The starting design is an antibody Fv directed at a bacterial microcompartment protein that forms a homohexamer. It has no well-defined seat on that target, so none of its side chains can be assigned a partner. All the structures and binding outcomes here come from computation rather than measurement, and residues are numbered sequentially along each chain.

Target: MVETKGLTAAIEAADAMVKSANVLLVGYERIGSGTVTVIVRGDVGAVKAATDAGAAAARHVGEVKAVRHSPPPYRC

Starting design: VH: EVQLQQSGPELEKPGASVKISCMASGYDFDLGEMNWVKQSNGKSLEWIGNIHPVRGHARYNQKFKDKATLTVDKSSSTAYMQLKSLTSEDSAVYYCARIDLSGLGTSALDYWGQGTSVTVSS VL: DIVMTQSPATLSVTPGDRVSLSCRASQSISSYLHWYQQKSHESPRLLIKYASESVIPSRFSGSGSGSDFTLSINSVEPEDVGVYYCQNFQSLPLTFGSGTKLEIK

Modelled complex:
Amino acid sequence: MVETKGLTAAIEAADAMVKSANVLLVGYERIGSGTVTVIVRGDVGAVKAATDAGAAAARHVGEVKAVRHSPPPYRC
Amino acid sequence: EVQLQQSGPELEKPGASVKISCMASGYDFDLGEMNWVKQSNGKSLEWIGNIHPVRGHARYNQKFKDKATLTVDKSSSTAYMQLKSLTSEDSAVYYCARIDLSGLGTSALDYWGQGTSVTVSS
Amino acid sequence: DIVMTQSPATLSVTPGDRVSLSCRASQSISSYLHWYQQKSHESPRLLIKYASESVIPSRFSGSGSGSDFTLSINSVEPEDVGVYYCQNFQSLPLTFGSGTKLEIK
Repeated sequence: MVETKGLTAAIEAADAMVKSANVLLVGYERIGSGTVTVIVRGDVGAVKAATDAGAAAARHVGEVKAVRHSPPPYRC
Repeated sequence: EVQLQQSGPELEKPGASVKISCMASGYDFDLGEMNWVKQSNGKSLEWIGNIHPVRGHARYNQKFKDKATLTVDKSSSTAYMQLKSLTSEDSAVYYCARIDLSGLGTSALDYWGQGTSVTVSS
Repeated sequence: DIVMTQSPATLSVTPGDRVSLSCRASQSISSYLHWYQQKSHESPRLLIKYASESVIPSRFSGSGSGSDFTLSINSVEPEDVGVYYCQNFQSLPLTFGSGTKLEIK
């Protein structure tokens, strides 16, 4: 996942993620103070490629606060 | 309130192209991912691909990557699917369907268009 | 691609019956499965998401994880006639089962 300051940077990250790798875009989560998280799901290699591309794209538009390559916890 | 309105039925000859529209309303178009599904023989469902609305990046099922082209027009909140080089095997009902991206959803196709029938005559 | 196998192809029942529809994935998909209902001349409608989360409180319930999943209908009513599809969403391409047609005797 890629964590950004604001929704605009998160949307740019998501666009780059889906363009660069075969991942499933899960969605955007607002976690407070204007911080937005973009979450993708897929195999380890695809997730890594996507999050690297997404973080790079987001940095051109705004602030990247965190980048994580681990699969997120299952959601129920 | 979320609605997906598709264009009307198409009757075409082999070798022609057709472009189906799906006009979305009732949600922020940038926070929905548009998917397309083919229904053959009134039962068989196949995912064709999806399109991310912000810059119009599409991803395709490999079976359809040389058949379908997905685009969007954000100003009208409309998604399009073009099918080229039509054959009788392309005769089907085609649906657009949305995945909600506003929050951590389950990637479900929660709203569907009414379907567009495409008939390719011999 | 993940193949989704549904059984039976057709299920003929009497109103009031409790029924179960089977869906099997060709590999583990955890709980990344949805169920849809399609009535005659209508678009598919989301019934169950994430294997067991009902979209509306109803007679429909979902269970299972991994590769074996079940849609249960507590007490079948005439308006439940239609085709039921399971759908993988663990990975792309998204794939559907062949459907189970529910009909009244």

Each candidate is compared with the reference, the best design so far, which is initially the starting design.

Heavy-chain H57Y, in CDR-H2, leaves computed binding about where it was. Tyrosine offers a larger ring than histidine, but the Fv remains unplaced, and the replacement is not kept.

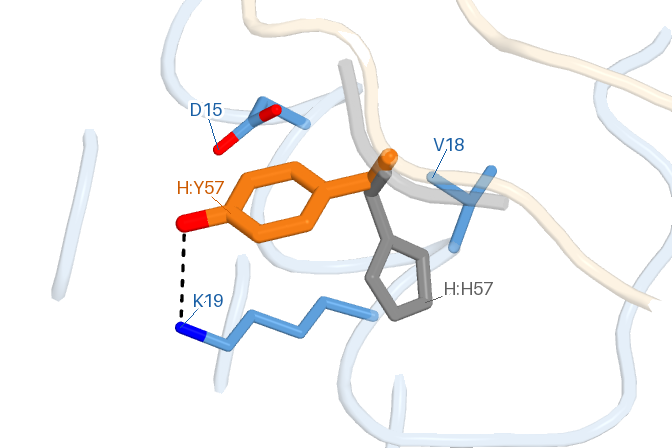
Heavy-chain H57Y near target D15, V18 and K19, with the old side chain gray, the new one orange and target residues blue. These views use one predicted model apiece and draw its polar contacts as dashes; a bond that most other predictions lack is treated as absent in the text.

With heavy-chain L104F, in CDR-H3, the modelled interface deteriorates. A rigid ring may be harder to accommodate than a branched aliphatic chain, though there are no reliable contacts to confirm that. The leucine stays.

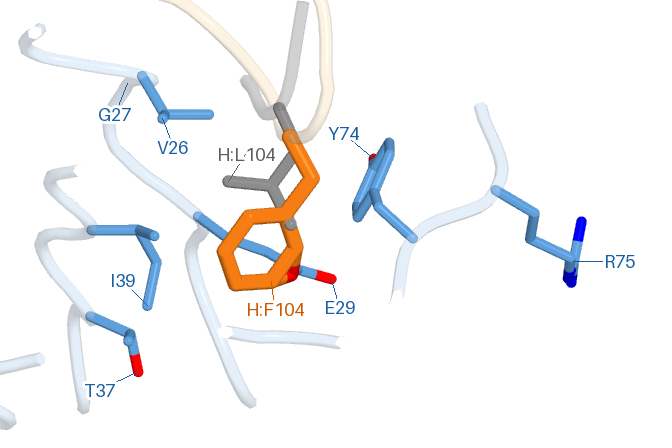
Heavy-chain L104F with target V26, G27, E29 and I39 among the residues drawn.

Pairing heavy-chain H57Y with light-chain Q90Y, in CDR-L3, makes no real difference to predicted affinity. The added aromatic surface does not settle the Fv, and the reference stands.

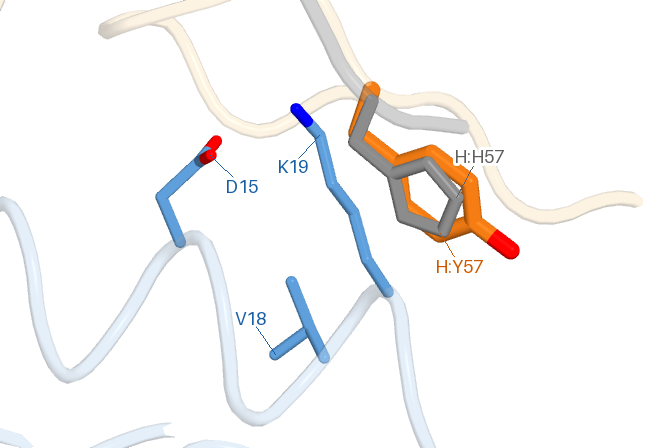
Heavy-chain H57Y beside target D15, V18 and K19.

Heavy-chain R59T with light-chain Y50L also leaves the modelled interface much the same. These remove a charge from CDR-H2 and a ring from CDR-L2, but the orientation stays uncertain and neither is retained.

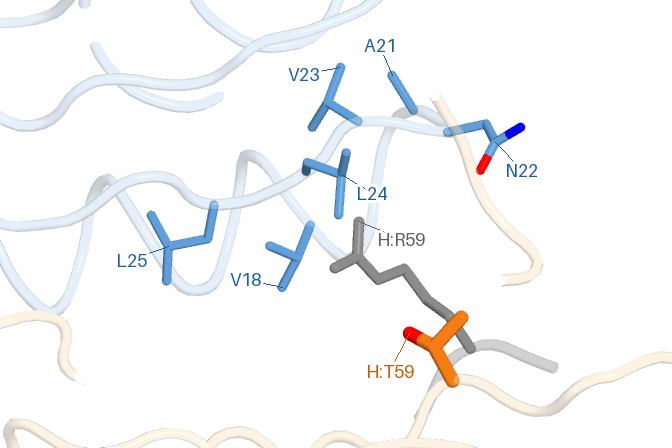
Heavy-chain R59T near target V18, V23, L24 and L25.

For heavy-chain H52I and R55S together, computed binding holds level. CDR-H2 gains a hydrophobic branch and loses a long cationic side chain without finding a definite site, so the pair is dropped.

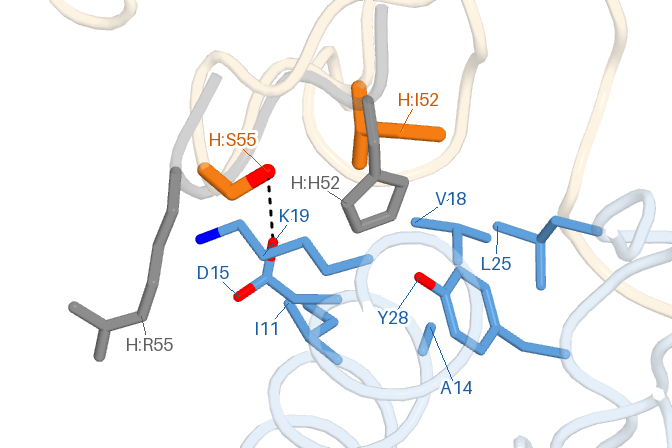
Heavy-chain H52I and R55S with target I11, D15, V18 and L25.

The combination of heavy-chain R55N and S102T with light-chain F89E is expected to reduce affinity. It makes the binding loops more negative, but with three loops altered and no dependable geometry, the cause cannot be traced.

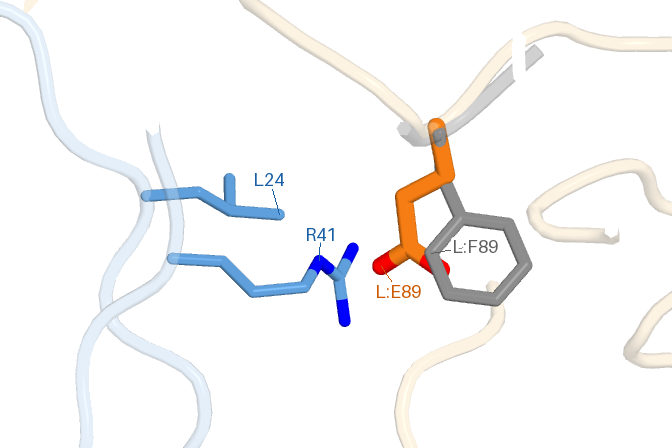
Light-chain F89E near target L24 and R41.

When heavy-chain E33L joins light-chain F89D and Q90Y, computed binding goes down. Again an acid replaces the CDR-L3 phenylalanine, but again it has company and the Fv is unplaced, so I would not blame it alone.

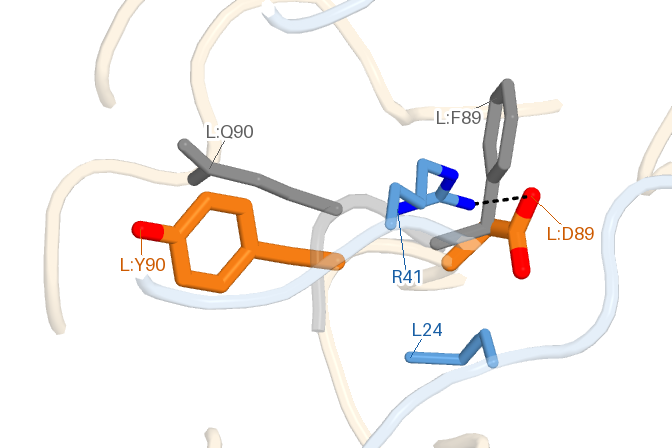
Light-chain F89D and Q90Y near target L24 and R41.

Heavy-chain G105N with light-chain Y32D makes the modelled interface deteriorate. Losing glycine restricts the CDR-H3 backbone, and CDR-L1 trades a ring for a charge. Either could matter, though no trustworthy contacts decide it, and the starting design remains the reference.

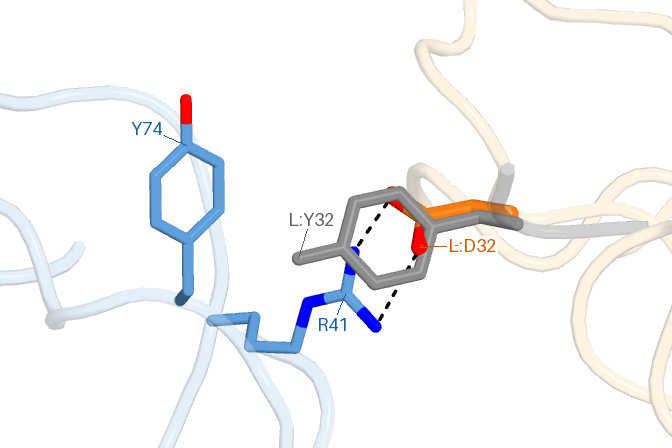
Light-chain Y32D with target R41 and Y74.

Heavy-chain H57F has no appreciable effect on computed binding. Like tyrosine, phenylalanine here is not enough to anchor the starting design, and it is set aside.

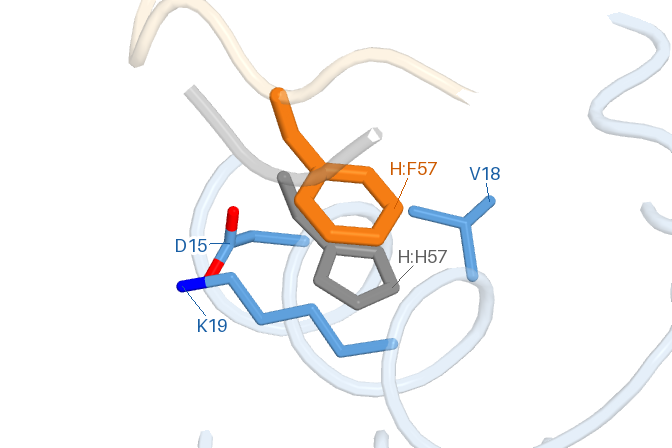
Heavy-chain H57F beside target D15, V18 and K19.

With heavy-chain L104Q and light-chain Y50R, predicted affinity is essentially unchanged. Both make the surface more polar, the binding mode stays unresolved, and neither goes forward.

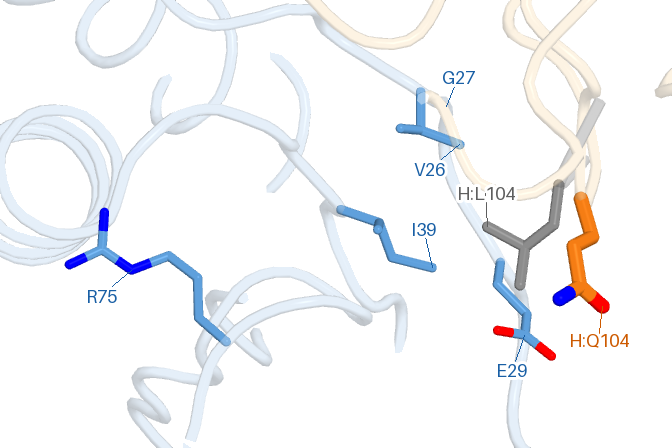
Heavy-chain L104Q near target V26, G27, E29, I39 and R75.

Heavy-chain H52F comes next with light-chain F89N, and the modelled interface improves. The Fv now takes up a well-defined position. Heavy-chain F52 lies against target V18, on a helix, and L25, on a strand, a nonpolar patch that plausibly suits phenylalanine better than the more polar histidine. Light-chain N89 hydrogen-bonds to target R41 through both backbone and side chain. Either replacement or both may be responsible, and both enter the new reference.

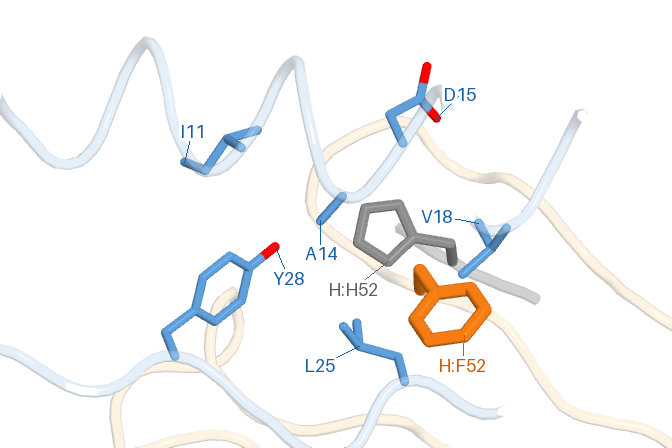
Heavy-chain H52F among target I11, A14, D15, V18, L25 and Y28.

On that background, heavy-chain R55K with H57Y is expected to enhance affinity, and the pair is carried forward. The lysine keeps the arginine's salt bridge to target E12 and its contact with D15, so a positive charge still faces this acidic stretch of helix. The tyrosine rests on target V18 and K19, as the histidine did. Unchanged partners do not explain the gain, though a larger ring might cover them better. H57Y did nothing for the starting design, so either it needs a seated Fv or the lysine supplies the benefit.

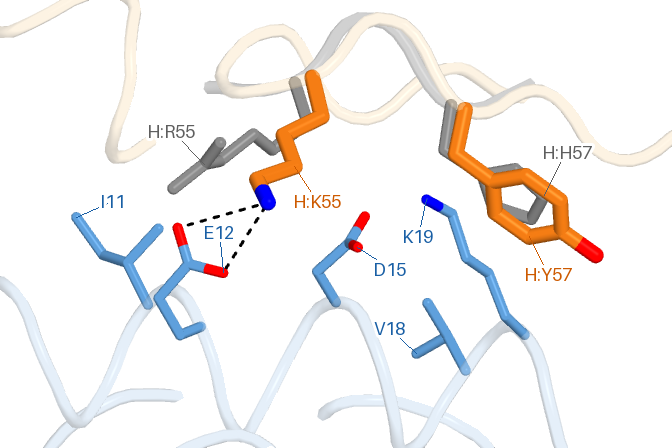
Heavy-chain H57Y and R55K with target I11, E12, D15, V18 and K19.

With heavy-chain F52W and light-chain Y32L, computed binding goes down sharply. In the reference, heavy-chain F52 covers target V18 and L25, while light-chain Y32 leans on target R41; the candidate has no stable placement at all. Tryptophan may be too bulky for the patch, or leucine a poor substitute for a ring against arginine. Both original residues stay.

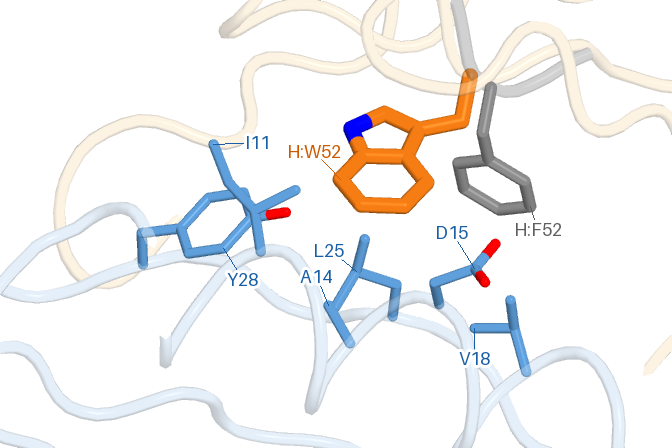
Heavy-chain F52W among target I11, A14, D15, V18, L25 and Y28.

Heavy-chain S107D, in CDR-H3, is expected to reduce affinity. The serine only grazes target V26 and R41, whereas the aspartate forms a salt bridge with R41. Heavy-chain R59 also gains contact with target V18, and heavy-chain L104 with target G27, but light-chain N89 loses its side-chain hydrogen bond to R41. My inference is that the ion pair does not repay the cost of stripping water from a carboxylate and rearranging the arginine's partners. The reference keeps its serine.

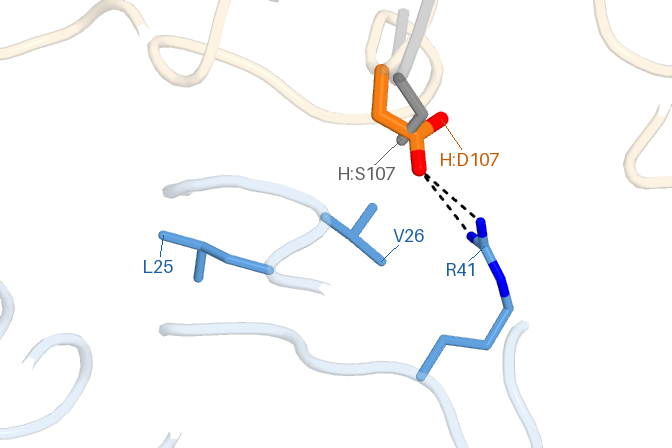
Heavy-chain S107D near target L25, V26 and R41.

Under heavy-chain K55N and light-chain N89R, the modelled interface deteriorates severely, and the Fv no longer holds a definite position. Asparagine cannot reproduce the lysine's salt bridge to target E12, and arginine brings a positive charge to a position that had hydrogen-bonded with target R41. Both are plausible liabilities, which this rejected candidate cannot separate.

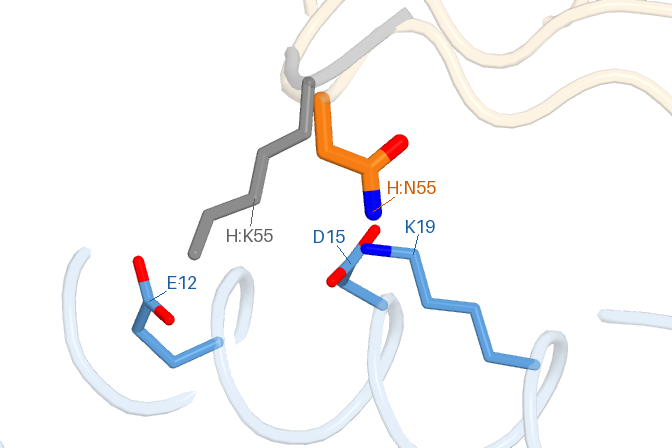
Heavy-chain K55N with target E12, D15 and K19, the variant overlaid on the earlier design's pose.

Heavy-chain G32S, in CDR-H1, makes computed binding go up and joins the reference. Neither glycine nor serine touches the target consistently, so contacts do not account for it. Serine may restrain the loop in a useful shape, but that is conjecture.

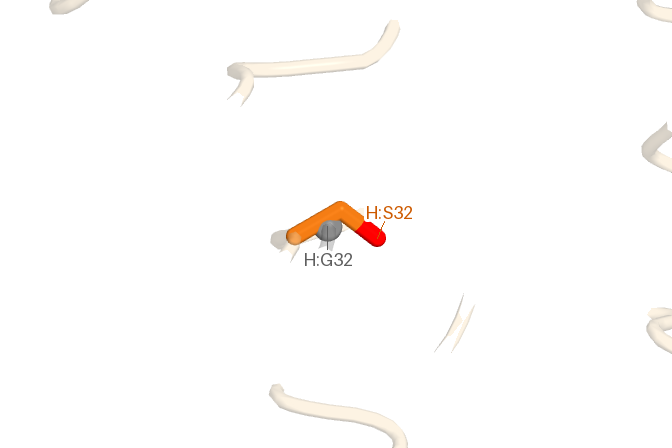
Heavy-chain G32S, with no target residue close enough to be drawn.

Heavy-chain F52H together with S107W is expected to reduce affinity greatly, and the defined binding mode disappears. The first withdraws the phenylalanine from target V18 and L25. The second puts a bulky indole where serine just reached target V26 and R41. Lost hydrophobic contact, crowding or both could be at work, and neither replacement is kept.

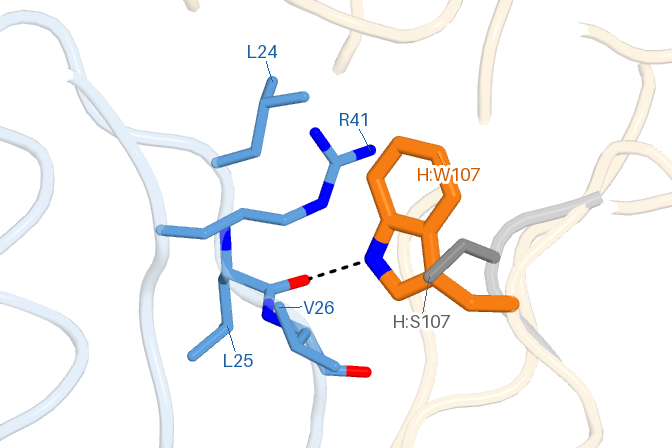
Heavy-chain S107W near target L24, L25, V26 and R41.

With heavy-chain S107Q and light-chain Y50V and N89I, the modelled interface improves, and all three are retained. Glutamine reaches well beyond serine, lying against target L24 and hydrogen-bonding to the L25 backbone and to R41. Unlike aspartate, it is neutral and can donate as well as accept, which may suit this mixed site. Light-chain I89 keeps the backbone bond to target R41, so the asparagine's side-chain bond appears dispensable here. Light-chain position 50 makes no lasting contact before or after. Elsewhere, heavy-chain G105 gains a main-chain hydrogen bond with target V26, and the light-chain Q90 backbone bonds to target R41. The glutamine is the most visible change, but the gain belongs to the set.

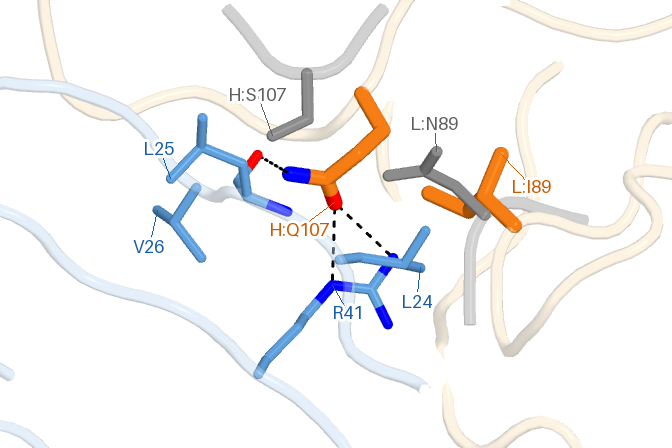
Heavy-chain S107Q and light-chain N89I with target L24, L25, V26 and R41.

This candidate is the best of the run, with a confidently modelled interface and far better computed binding than the start. It carries heavy-chain G32S, H52F, R55K, H57Y and S107Q, and light-chain Y50V and F89I, the latter by way of asparagine.

Final design: VH: EVQLQQSGPELEKPGASVKISCMASGYDFDLSEMNWVKQSNGKSLEWIGNIFPVKGYARYNQKFKDKATLTVDKSSSTAYMQLKSLTSEDSAVYYCARIDLSGLGTQALDYWGQGTSVTVSS VL: DIVMTQSPATLSVTPGDRVSLSCRASQSISSYLHWYQQKSHESPRLLIKVASESVIPSRFSGSGSGSDFTLSINSVEPEDVGVYYCQNIQSLPLTFGSGTKLEIK

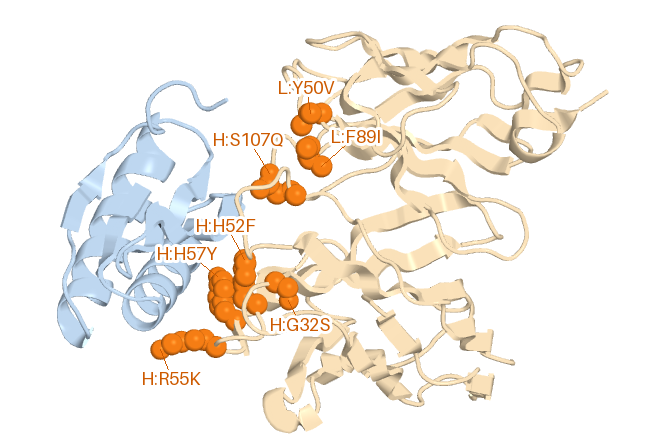
The whole final complex, with the target pale blue, the binder pale orange and side chains that differ from the start as orange spheres.

The predictions favor a binder that spans the target's helix and the neighboring strands. On the helical side, they favor phenylalanine at heavy-chain 52 over target V18 and L25, a cation at heavy-chain 55 for target E12, and a ring at heavy-chain 57 against target V18 and K19. Heavy-chain L31 and V54 add hydrophobic cover for target L7 and I11, respectively, while heavy-chain R59 bonds to the target V23 backbone.

Along the strand, CDR-H3 supplies main-chain hydrogen bonds, from heavy-chain L101 and G103 to target Y28 and from heavy-chain G105 to target V26. Its leucines cover the surrounding surface, with L104 reaching target I39. Around target R41, the favored partners are neutral: glutamine at heavy-chain 107, the ring of light-chain Y32, and the backbone at light-chain 89 and 90. Light-chain L92 covers target L24 nearby, and serine is preferred to glycine at heavy-chain 32 despite making no steady contact.

The clearest things to avoid are phenylalanine at heavy-chain 104, tested only in the unplaced design, and aspartate at heavy-chain 107, salt bridge notwithstanding. On weaker evidence, since they came in combinations, the predictions also disfavor tryptophan at heavy-chain 52 or 107, a return to histidine at heavy-chain 52, asparagine at heavy-chain 55 or 105, loss of the light-chain Y32 ring, and a charge of either sign at light-chain 89.